# Supplementary Note: Sequence Changes at the Interface of a Nanobody and a CopG Family Regulator

## The two chains and the site

The target is a bacterial CopG family transcriptional regulator, and the sequence used may be one domain of the protein. CopG family proteins are typically small DNA-binding repressors. The binder is a nanobody, a single antibody domain that contacts its target mainly through three loops, CDR1, CDR2 and CDR3. Residues are numbered sequentially along each chain as shown, not by an antibody scheme.

Target sequence: MGERKFKQSDYMSLQLMEIESFRMALSHQSEENVSFQDAVVLWIAQGYADEFRTQYMKNKGEAEPATA

Starting nanobody: QVQLVESGGGSVQAGGSLRLSCAASGSTFYIVSMGWFRQAPGKEREGVAALRKASGITYYADSVKGRFTVSLDNAKNTVYLQMNSLKPEDTALYYCAASQSPYRGLLDPSNWSYWGQGTQVTVSA

Every structure and every binding effect described here is the output of a computation; nothing was measured at the bench.

The site on the target is mostly helical. One stretch runs from L14 to Q29 and mixes nonpolar residues (L14, M17, F22, A25) with polar or charged ones (E18, S21, H28, Q29). A second runs from W43 to E62 and includes Y48, E51, F52, Q55, Y56 and N59, with G47 in a loop.

In the starting model, CDR2 supplies much of the contact. The binder's R52 forms a salt bridge with the target's E18, S55 hydrogen-bonds to the same glutamate, and I57 rests on F52, Q55 and Y56. T58 hydrogen-bonds to Q55 and N59, while Y59 lies against Q55. In CDR1, F29 meets M24 and Y30 meets H28. In CDR3, R104 reaches the backbone of Q46 and packs against Y48 and E51. The framework residue K65 pairs with E62.

Each step below changes one or two binder residues in the template, meaning the best design so far. A mutation stays only if the model ranks the result above that template.

## Position 59, at the edge of CDR2

The first step is Y59H. The tyrosine sits near the end of CDR2, its ring against the target's Q55. Placed in the template, Y59H is predicted to shift binding unfavorably, and by a large margin. The template stays as it was. The model finds no dependable placement for the variant, so there are no new contacts to read. Histidine's smaller, more polar ring probably covers Q55 less well.

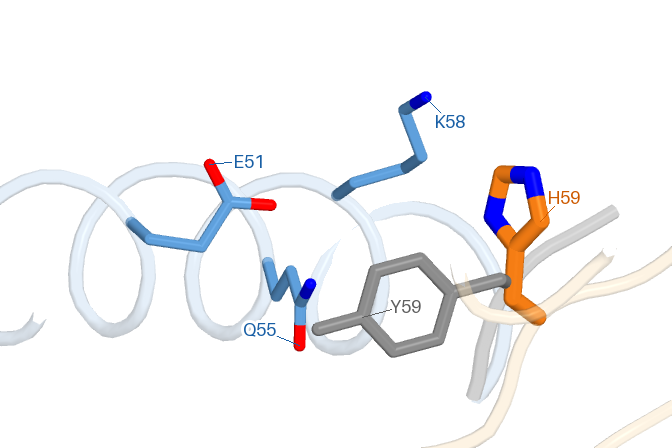
Close-up of Y59H with the target's E51, Q55 and K58 in blue, the old side chain in gray and the new one in orange. Each close-up shows one of several predicted models, with close polar atoms joined by dashes; the text goes by what most predictions agree on, which may be fewer bonds.

The next step, Y59R, replaces the same tyrosine with a long, positively charged side chain. By the model's reckoning, the Y59R variant is a plainly weaker binder than the template, which is kept. The arginine ends up near the target's K58, and the nanobody shifts on the surface. A54 loses its contact with E18, and I57 loses Q55 and Y56; Y103 picks up E51 in partial exchange. Repulsion between the two positive charges is a likely reason.

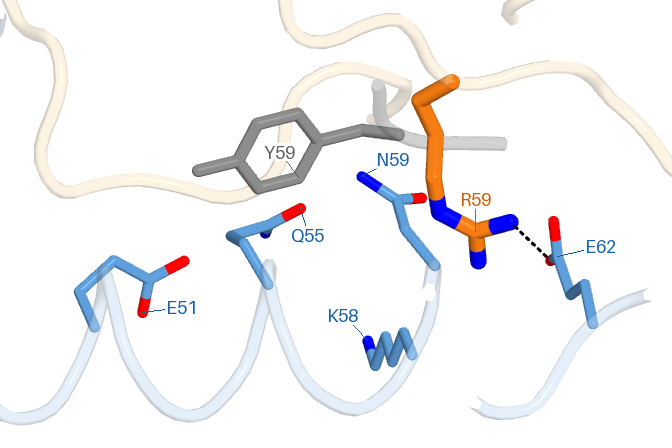
Close-up of Y59R with the target's E51, Q55, K58, N59 and E62.

## The CDR3 tip and its partners in the other loops

This step pairs Y103R with R104K. Y103 only grazes the target's Y48, whereas R104 hydrogen-bonds through its side chain to the backbone of Q46 and packs on Y48 and E51. Against the template, the pair likely wins on binding by a plain margin, so both mutations are carried forward. K104 keeps all of the old arginine's contacts, and R103 still only skims Y48. The gains lie nearby: R52 now forms a salt bridge with E51, S101 hydrogen-bonds to Q29, and P102 packs on A25. These new contacts may account for the improvement, but the step cannot say which mutation brings them.

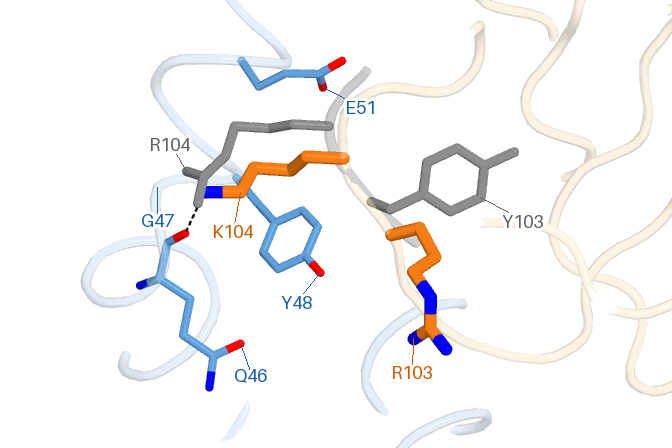
Close-up of Y103R and R104K with the target's Q46, G47, Y48 and E51.

Y30N and S55F come next, together. Y30 in CDR1 packs on the target's H28. S55 in CDR2 touches L14 and E18, and bonds to E18 through both its backbone and its side chain. Compared with the template, the double mutant is predicted to reduce affinity for the target greatly, and neither mutation is kept. No reliable placement emerges. Phenylalanine cannot make the hydrogen bond that serine's side chain gives to E18, which may contribute, though the cost cannot be divided between the two changes.

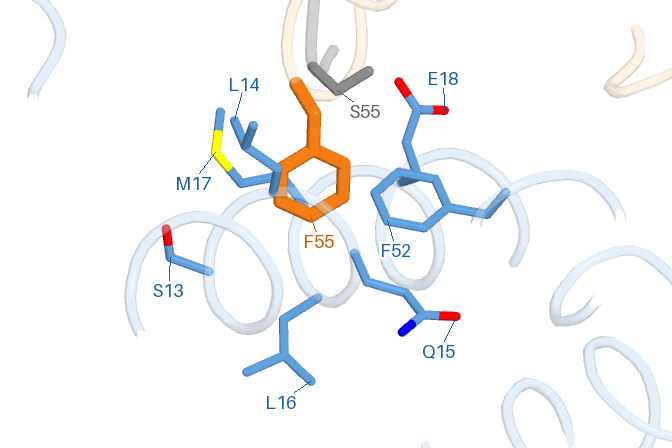
Close-up of S55F, laid onto the earlier design's pose, with the target's S13, L14, Q15, L16, M17, E18 and F52.

In the following step, T58A is combined with R103W. T58 hydrogen-bonds through its backbone to the target's Q55 and N59, and through its side chain to N59; R103 merely brushes Y48. Predicted affinity after the two mutations stands far below that of the template, which remains in place. W103 does gain a broad nonpolar contact with S21, F22, W43 and Y48. The nanobody shifts, however, and A58 retains only the backbone bond to N59. R52 swaps E51 for E18, I57 loses Q55, and S101 loses Q29. The new aromatic packing probably fails to repay the polar contacts given up, but the mutations are not separated.

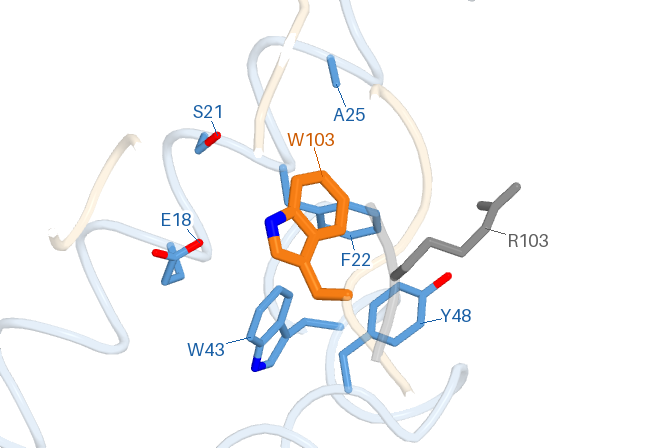
Close-up of R103W, with the old binder laid onto the new pose and the target's E18, S21, F22, A25, W43 and Y48.

S101Y is tried alone. The serine, in CDR3, hydrogen-bonds to the target's Q29. Placed in the template, S101Y is predicted to shift binding unfavorably, by a plain margin, and it is dropped. The tyrosine packs on Q29 without that hydrogen bond, while A54 gains a contact with M17. The lost polar contact probably outweighs the added bulk.

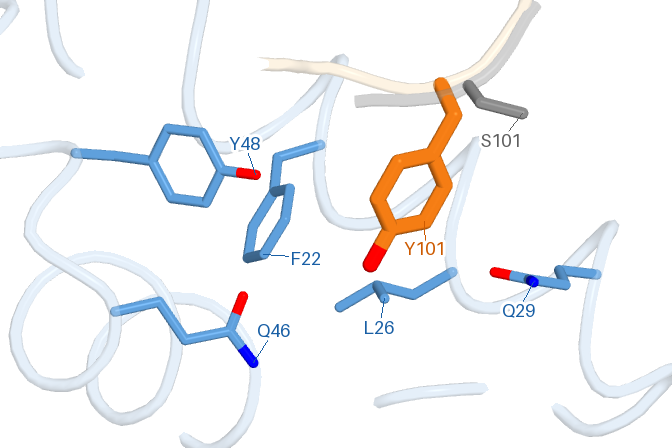
Close-up of S101Y with the target's F22, L26, Q29, Q46 and Y48.

## The CDR2 arginine and the CDR1 core

R52Q alters the charged residue of CDR2, which packs on the target's E18 and forms a salt bridge with E51. By the model's reckoning, the R52Q variant is a far weaker binder than the template, so R52 stays. The computation yields no trustworthy pose. Glutamine is polar but uncharged and cannot form a salt bridge with either glutamate, a likely reason for the drop.

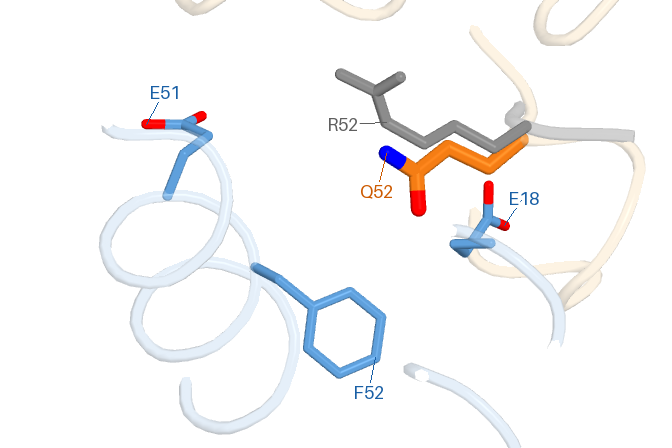
Close-up of R52Q with the target's E18, E51 and F52.

V32I and S101G are then introduced together. V32, in CDR1, lightly touches the target's S21 and A25, and S101 holds its hydrogen bond to Q29. Against the template, the pair likely loses on binding by a wide margin, and neither mutation is adopted. I32 still grazes S21 but not A25, and G101 has no lasting contact. R52 turns from E51 back to E18, and P102 leaves A25. Glycine has no side chain with which to bond to Q29, a plausible part of the loss, though V32I may share in it.

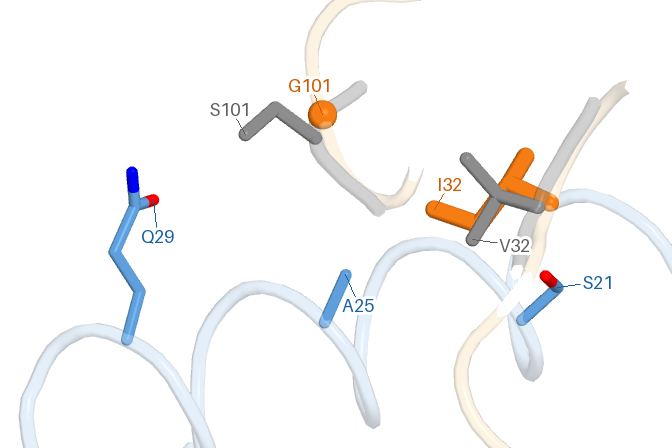
Close-up of V32I and S101G with the target's S21, A25 and Q29.

R52N returns to the CDR2 arginine, which still packs on E18 and pairs with E51. Compared with the template, R52N is predicted to reduce affinity for the target by a large amount, and the arginine is retained. Again the variant has no settled position. Asparagine is both neutral and shorter, so it probably cannot replace the charged contact.

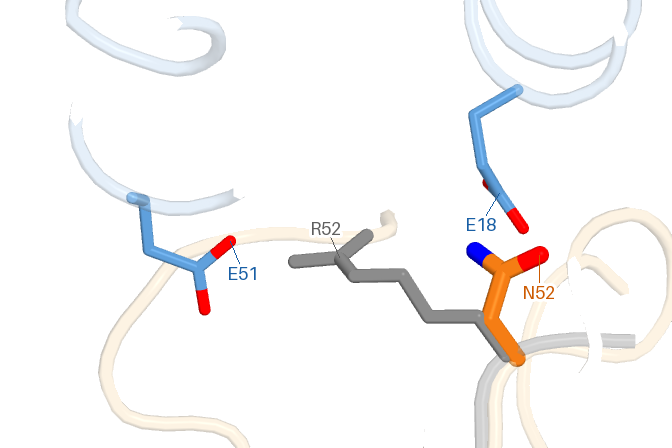
Close-up of R52N, laid onto the earlier design's pose, with the target's E18 and E51.

## The outer face of CDR2 and its surroundings

I57L exchanges two nonpolar side chains of the same size. I57 packs on the target's F52, Q55, Y56 and N59. Predicted affinity after I57L stands plainly above that of the template, and L57 is carried forward. The leucine touches the same four residues as the isoleucine did. Its different branching may let it fit them better, but the contacts themselves do not explain the gain.

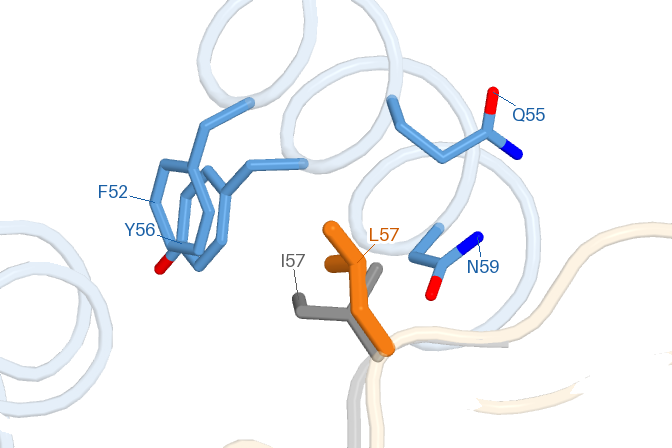
Close-up of I57L with the target's F52, Q55, Y56 and N59.

A54M and Y59F are made together. A54 packs on the target's M17 and E18; Y59 now hydrogen-bonds to E51 and packs on E51 and Q55. Placed in the template, the pair is predicted to shift binding unfavorably and strongly, and both mutations are rejected. No firm placement is found. Phenylalanine lacks the hydroxyl that could bond to E51, which may matter here, but the much larger methionine could be equally to blame.

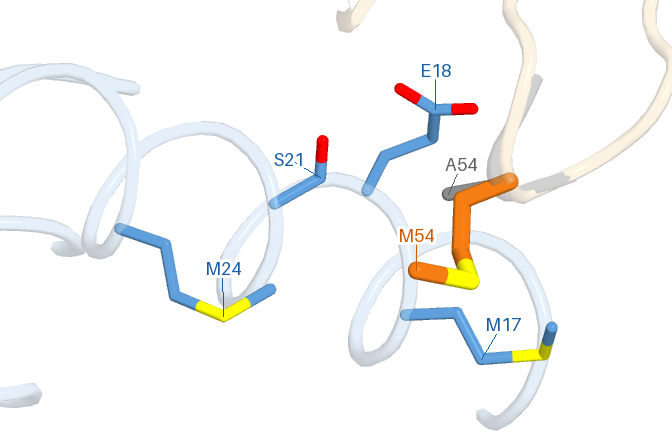
Close-up of A54M with the target's M17, E18, S21 and M24.

R52P arrives with R103L. R52 has the contacts already described, and R103 now makes a backbone hydrogen bond to the target's Y48. By the model's reckoning, the double mutant is a far weaker binder than the template, so both arginines remain. P52 still packs on E18, but without a salt bridge. L103 only skims Y48 and E51, P102 moves from A25 to W43 and Y48, and the hydrogen bonds from Y59 to E51 and from S101 to Q29 vanish. Loss of the charge at position 52 is a likely contributor, though the step does not isolate it.

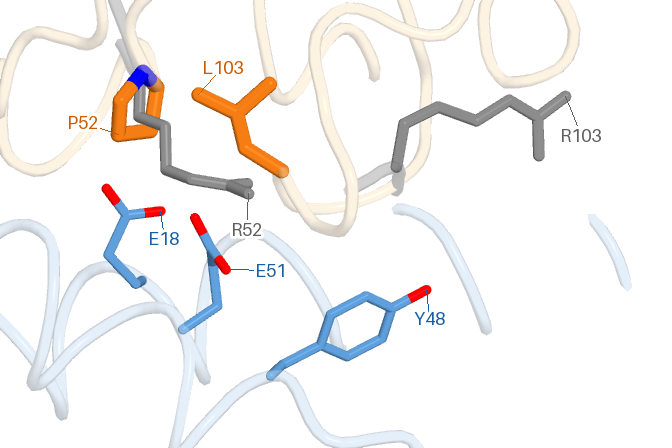
Close-up of R52P and R103L with the target's E18, Y48 and E51.

V32P alters the CDR1 valine that lightly touches the target's S21 and A25. Against the template, V32P likely loses on binding, and heavily; V32 is kept. The model offers no dependable pose. With so little contact there to lose, the interface does not explain the size of the drop.

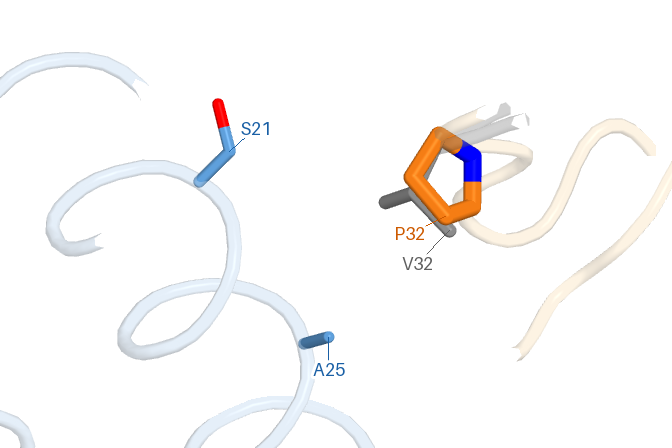
Close-up of V32P with the target's S21 and A25.

## CDR1 and the far side of CDR3

Y30F is joined with R103D. Y30 packs on the target's H28, and R103 holds its backbone bond to Y48. Compared with the template, the pair is predicted to reduce affinity for the target by a plain margin, and neither mutation is kept. F30 still packs on H28, while D103 merely brushes Y48 and loses the backbone bond. That lost bond may explain part of the decline, but the effects remain mixed.

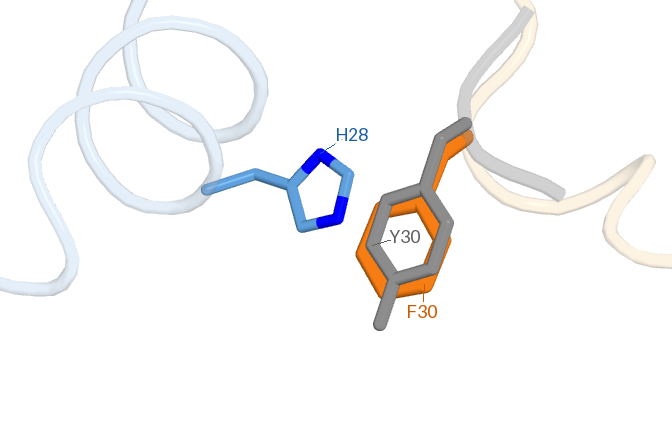
Close-up of Y30F with the target's H28.

Y30R is next combined with K104Y. Y30 rests on H28; K104 reaches the backbone of the target's Q46 and packs on Y48 and E51. Predicted affinity after this pair stands far below that of the template, which is unchanged. R30 barely meets H28. Y104 packs on E51, F52 and Q55 and forms a backbone bond to E51, but no longer reaches Q46. The nanobody shifts: R52 trades E51 for E18, L57 gives up Q55 and N59 for L14, and Y59 gains N59. Losing the lysine's bond to Q46 may be part of the cost.

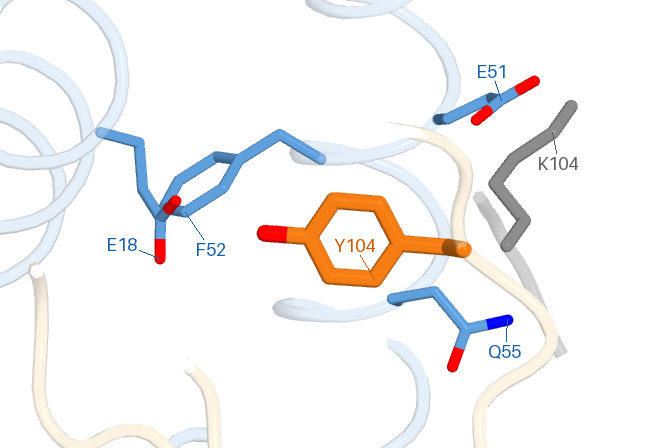
Close-up of K104Y, with the old binder laid onto the new pose and the target's E18, E51, F52 and Q55.

K104P tests the lysine position by itself, with the same starting contacts to Q46, Y48 and E51. Placed in the template, K104P is predicted to shift binding unfavorably by a large margin, so K104 stays. The proline still packs on Y48 and E51 but makes no bond to Q46. S101 also loses Q29, and R103 loses its backbone bond to Y48. Proline's side chain has no polar group to replace the lysine's, which fits the loss.

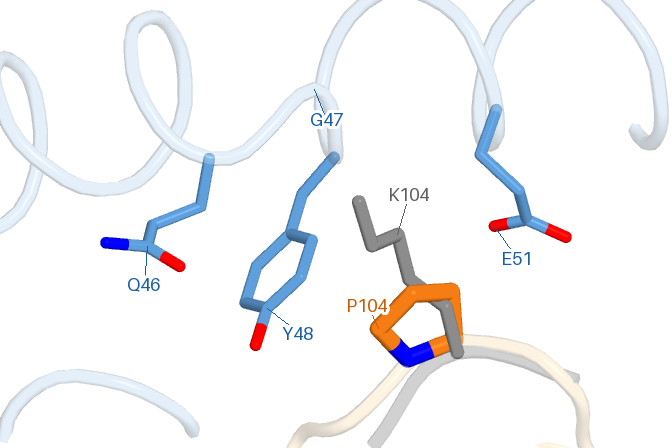
Close-up of K104P with the target's Q46, G47, Y48 and E51.

## Position 102, facing the hydrophobic patch

P102V replaces a CDR3 proline that packs on the target's F22 and A25 and bonds through its backbone to Y48. By the model's reckoning, the P102V variant is about as good a binder as the template, so the proline is left in place. V102 packs on F22 and Y48 and keeps the backbone bond. R103 loses its own bond to Y48, and K65 comes close to the target's K58, a pairing of like charges. One small nonpolar side chain has replaced another, which may be why little changes overall.

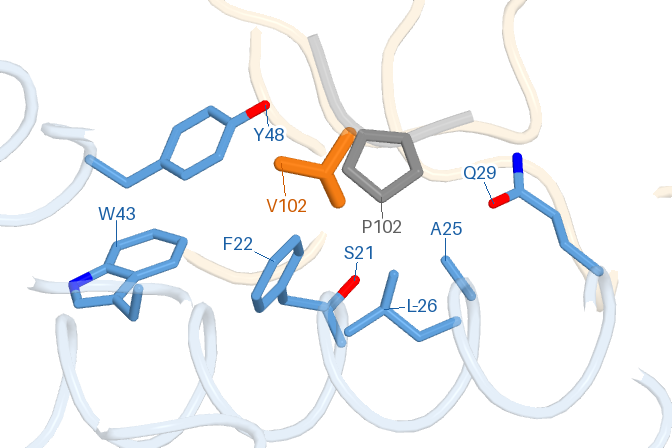
Close-up of P102V with the target's S21, F22, A25, L26, Q29, W43 and Y48.

P102Y puts a large aromatic side chain with a hydroxyl at the same position, again in place of the proline on F22 and A25. Against the template, P102Y likely wins on binding by a plain margin, and Y102 is carried forward. It packs on E18, S21, F22, A25, W43 and Y48. Its side chain also hydrogen-bonds to E18, to that residue's backbone and to S21, while its own backbone keeps the bond to Y48. S55 gains a contact with F52. The tyrosine probably helps by joining broad aromatic packing to polar contacts.

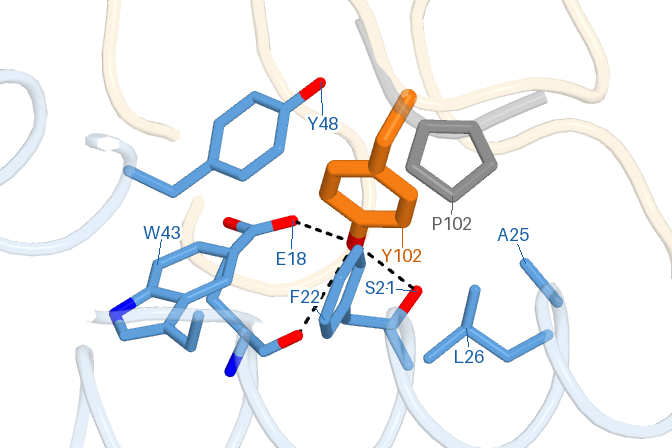
Close-up of P102Y with the target's E18, S21, F22, A25, L26, W43 and Y48.

S55M changes the CDR2 serine, which bonds to the target's E18 through backbone and side chain and packs on E18 and F52. Compared with the template, S55M is predicted to reduce affinity for the target by a plain margin, and S55 is retained. M55 turns to L14 and M17 and keeps only the backbone bond to E18. A54 loses its contact with E18, and Y102 loses its bond to that residue's backbone. Methionine cannot replace the serine hydroxyl's hydrogen bond, a probable reason for the drop.

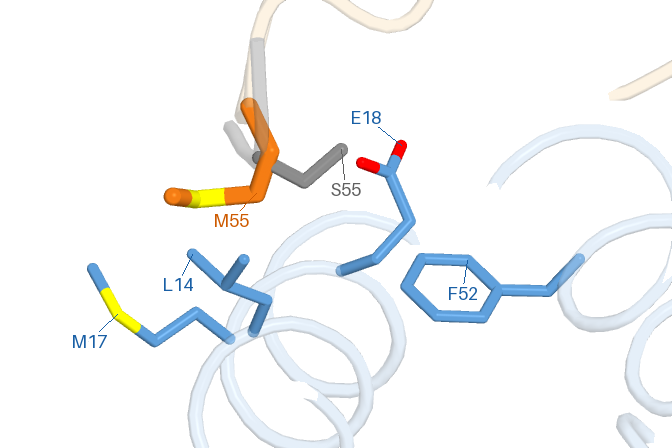
Close-up of S55M with the target's L14, M17, E18 and F52.

The overall best design is therefore the template carrying Y103R, R104K, I57L and P102Y, predicted to bind far better than the starting nanobody.

Final nanobody: QVQLVESGGGSVQAGGSLRLSCAASGSTFYIVSMGWFRQAPGKEREGVAALRKASGLTYYADSVKGRFTVSLDNAKNTVYLQMNSLKPEDTALYYCAASQSYRKGLLDPSNWSYWGQGTQVTVSA

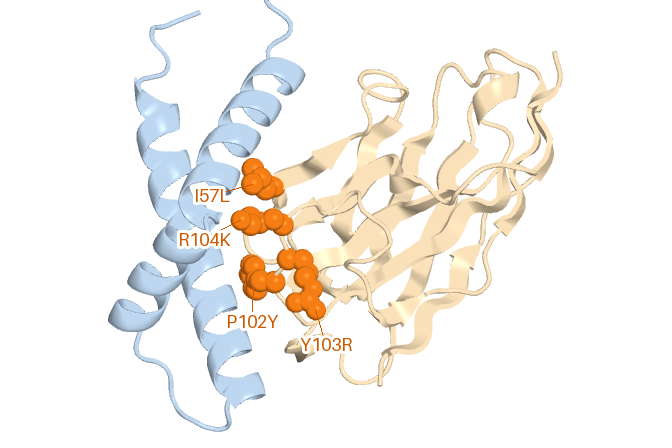
The whole final complex, with the target in pale blue, the binder in pale orange and the side chains that differ from the start as orange spheres.

## What this target wants from a binder

The predictions favor a positive charge at binder position 52, between the target's E18 and E51. Both neutral replacements tried alone are predicted to be costly, and proline also fails in a pair. Position 55 favors a small hydroxyl side chain that can bond to E18: methionine alone is predicted to weaken binding, and phenylalanine sits in a losing pair.

Position 59 favors tyrosine, which combines an aromatic ring against Q55 with a bond to E51. Histidine and arginine each lose alone, and a positive charge there risks meeting K58. The case against phenylalanine is less certain, because it was tried only alongside A54M. At position 57, a leucine over F52, Q55, Y56 and N59 is preferred to isoleucine, for reasons the contacts do not show.

In CDR3, position 102 offers the clearest opportunity. It faces F22, A25, W43 and Y48, with E18 and S21 within reach, and rewards a large aromatic side chain with a hydroxyl; a small nonpolar one merely holds its ground. Position 104 favors a long, positively charged side chain that reaches the backbone of Q46, and proline there is predicted to be costly. Lysine and arginine make the same contacts, but their ranking is unresolved because R104K came with Y103R. Serine at 101 suits Q29 better than tyrosine does.

Elsewhere the evidence is thinner. Proline at position 32 is best avoided. Replacements at positions 30, 54, 58 and 103 lost only in pairs, so keeping Y30, A54, T58 and R103 is the cautious choice rather than a proven need. The salt bridge between K65 and the target's E62 was never tested by mutation. Overall, the predictions favor keeping the polar contacts to E18, E51 and Q46 while filling the nonpolar patch around F22 and W43, and they warn against added bulk that costs those polar contacts.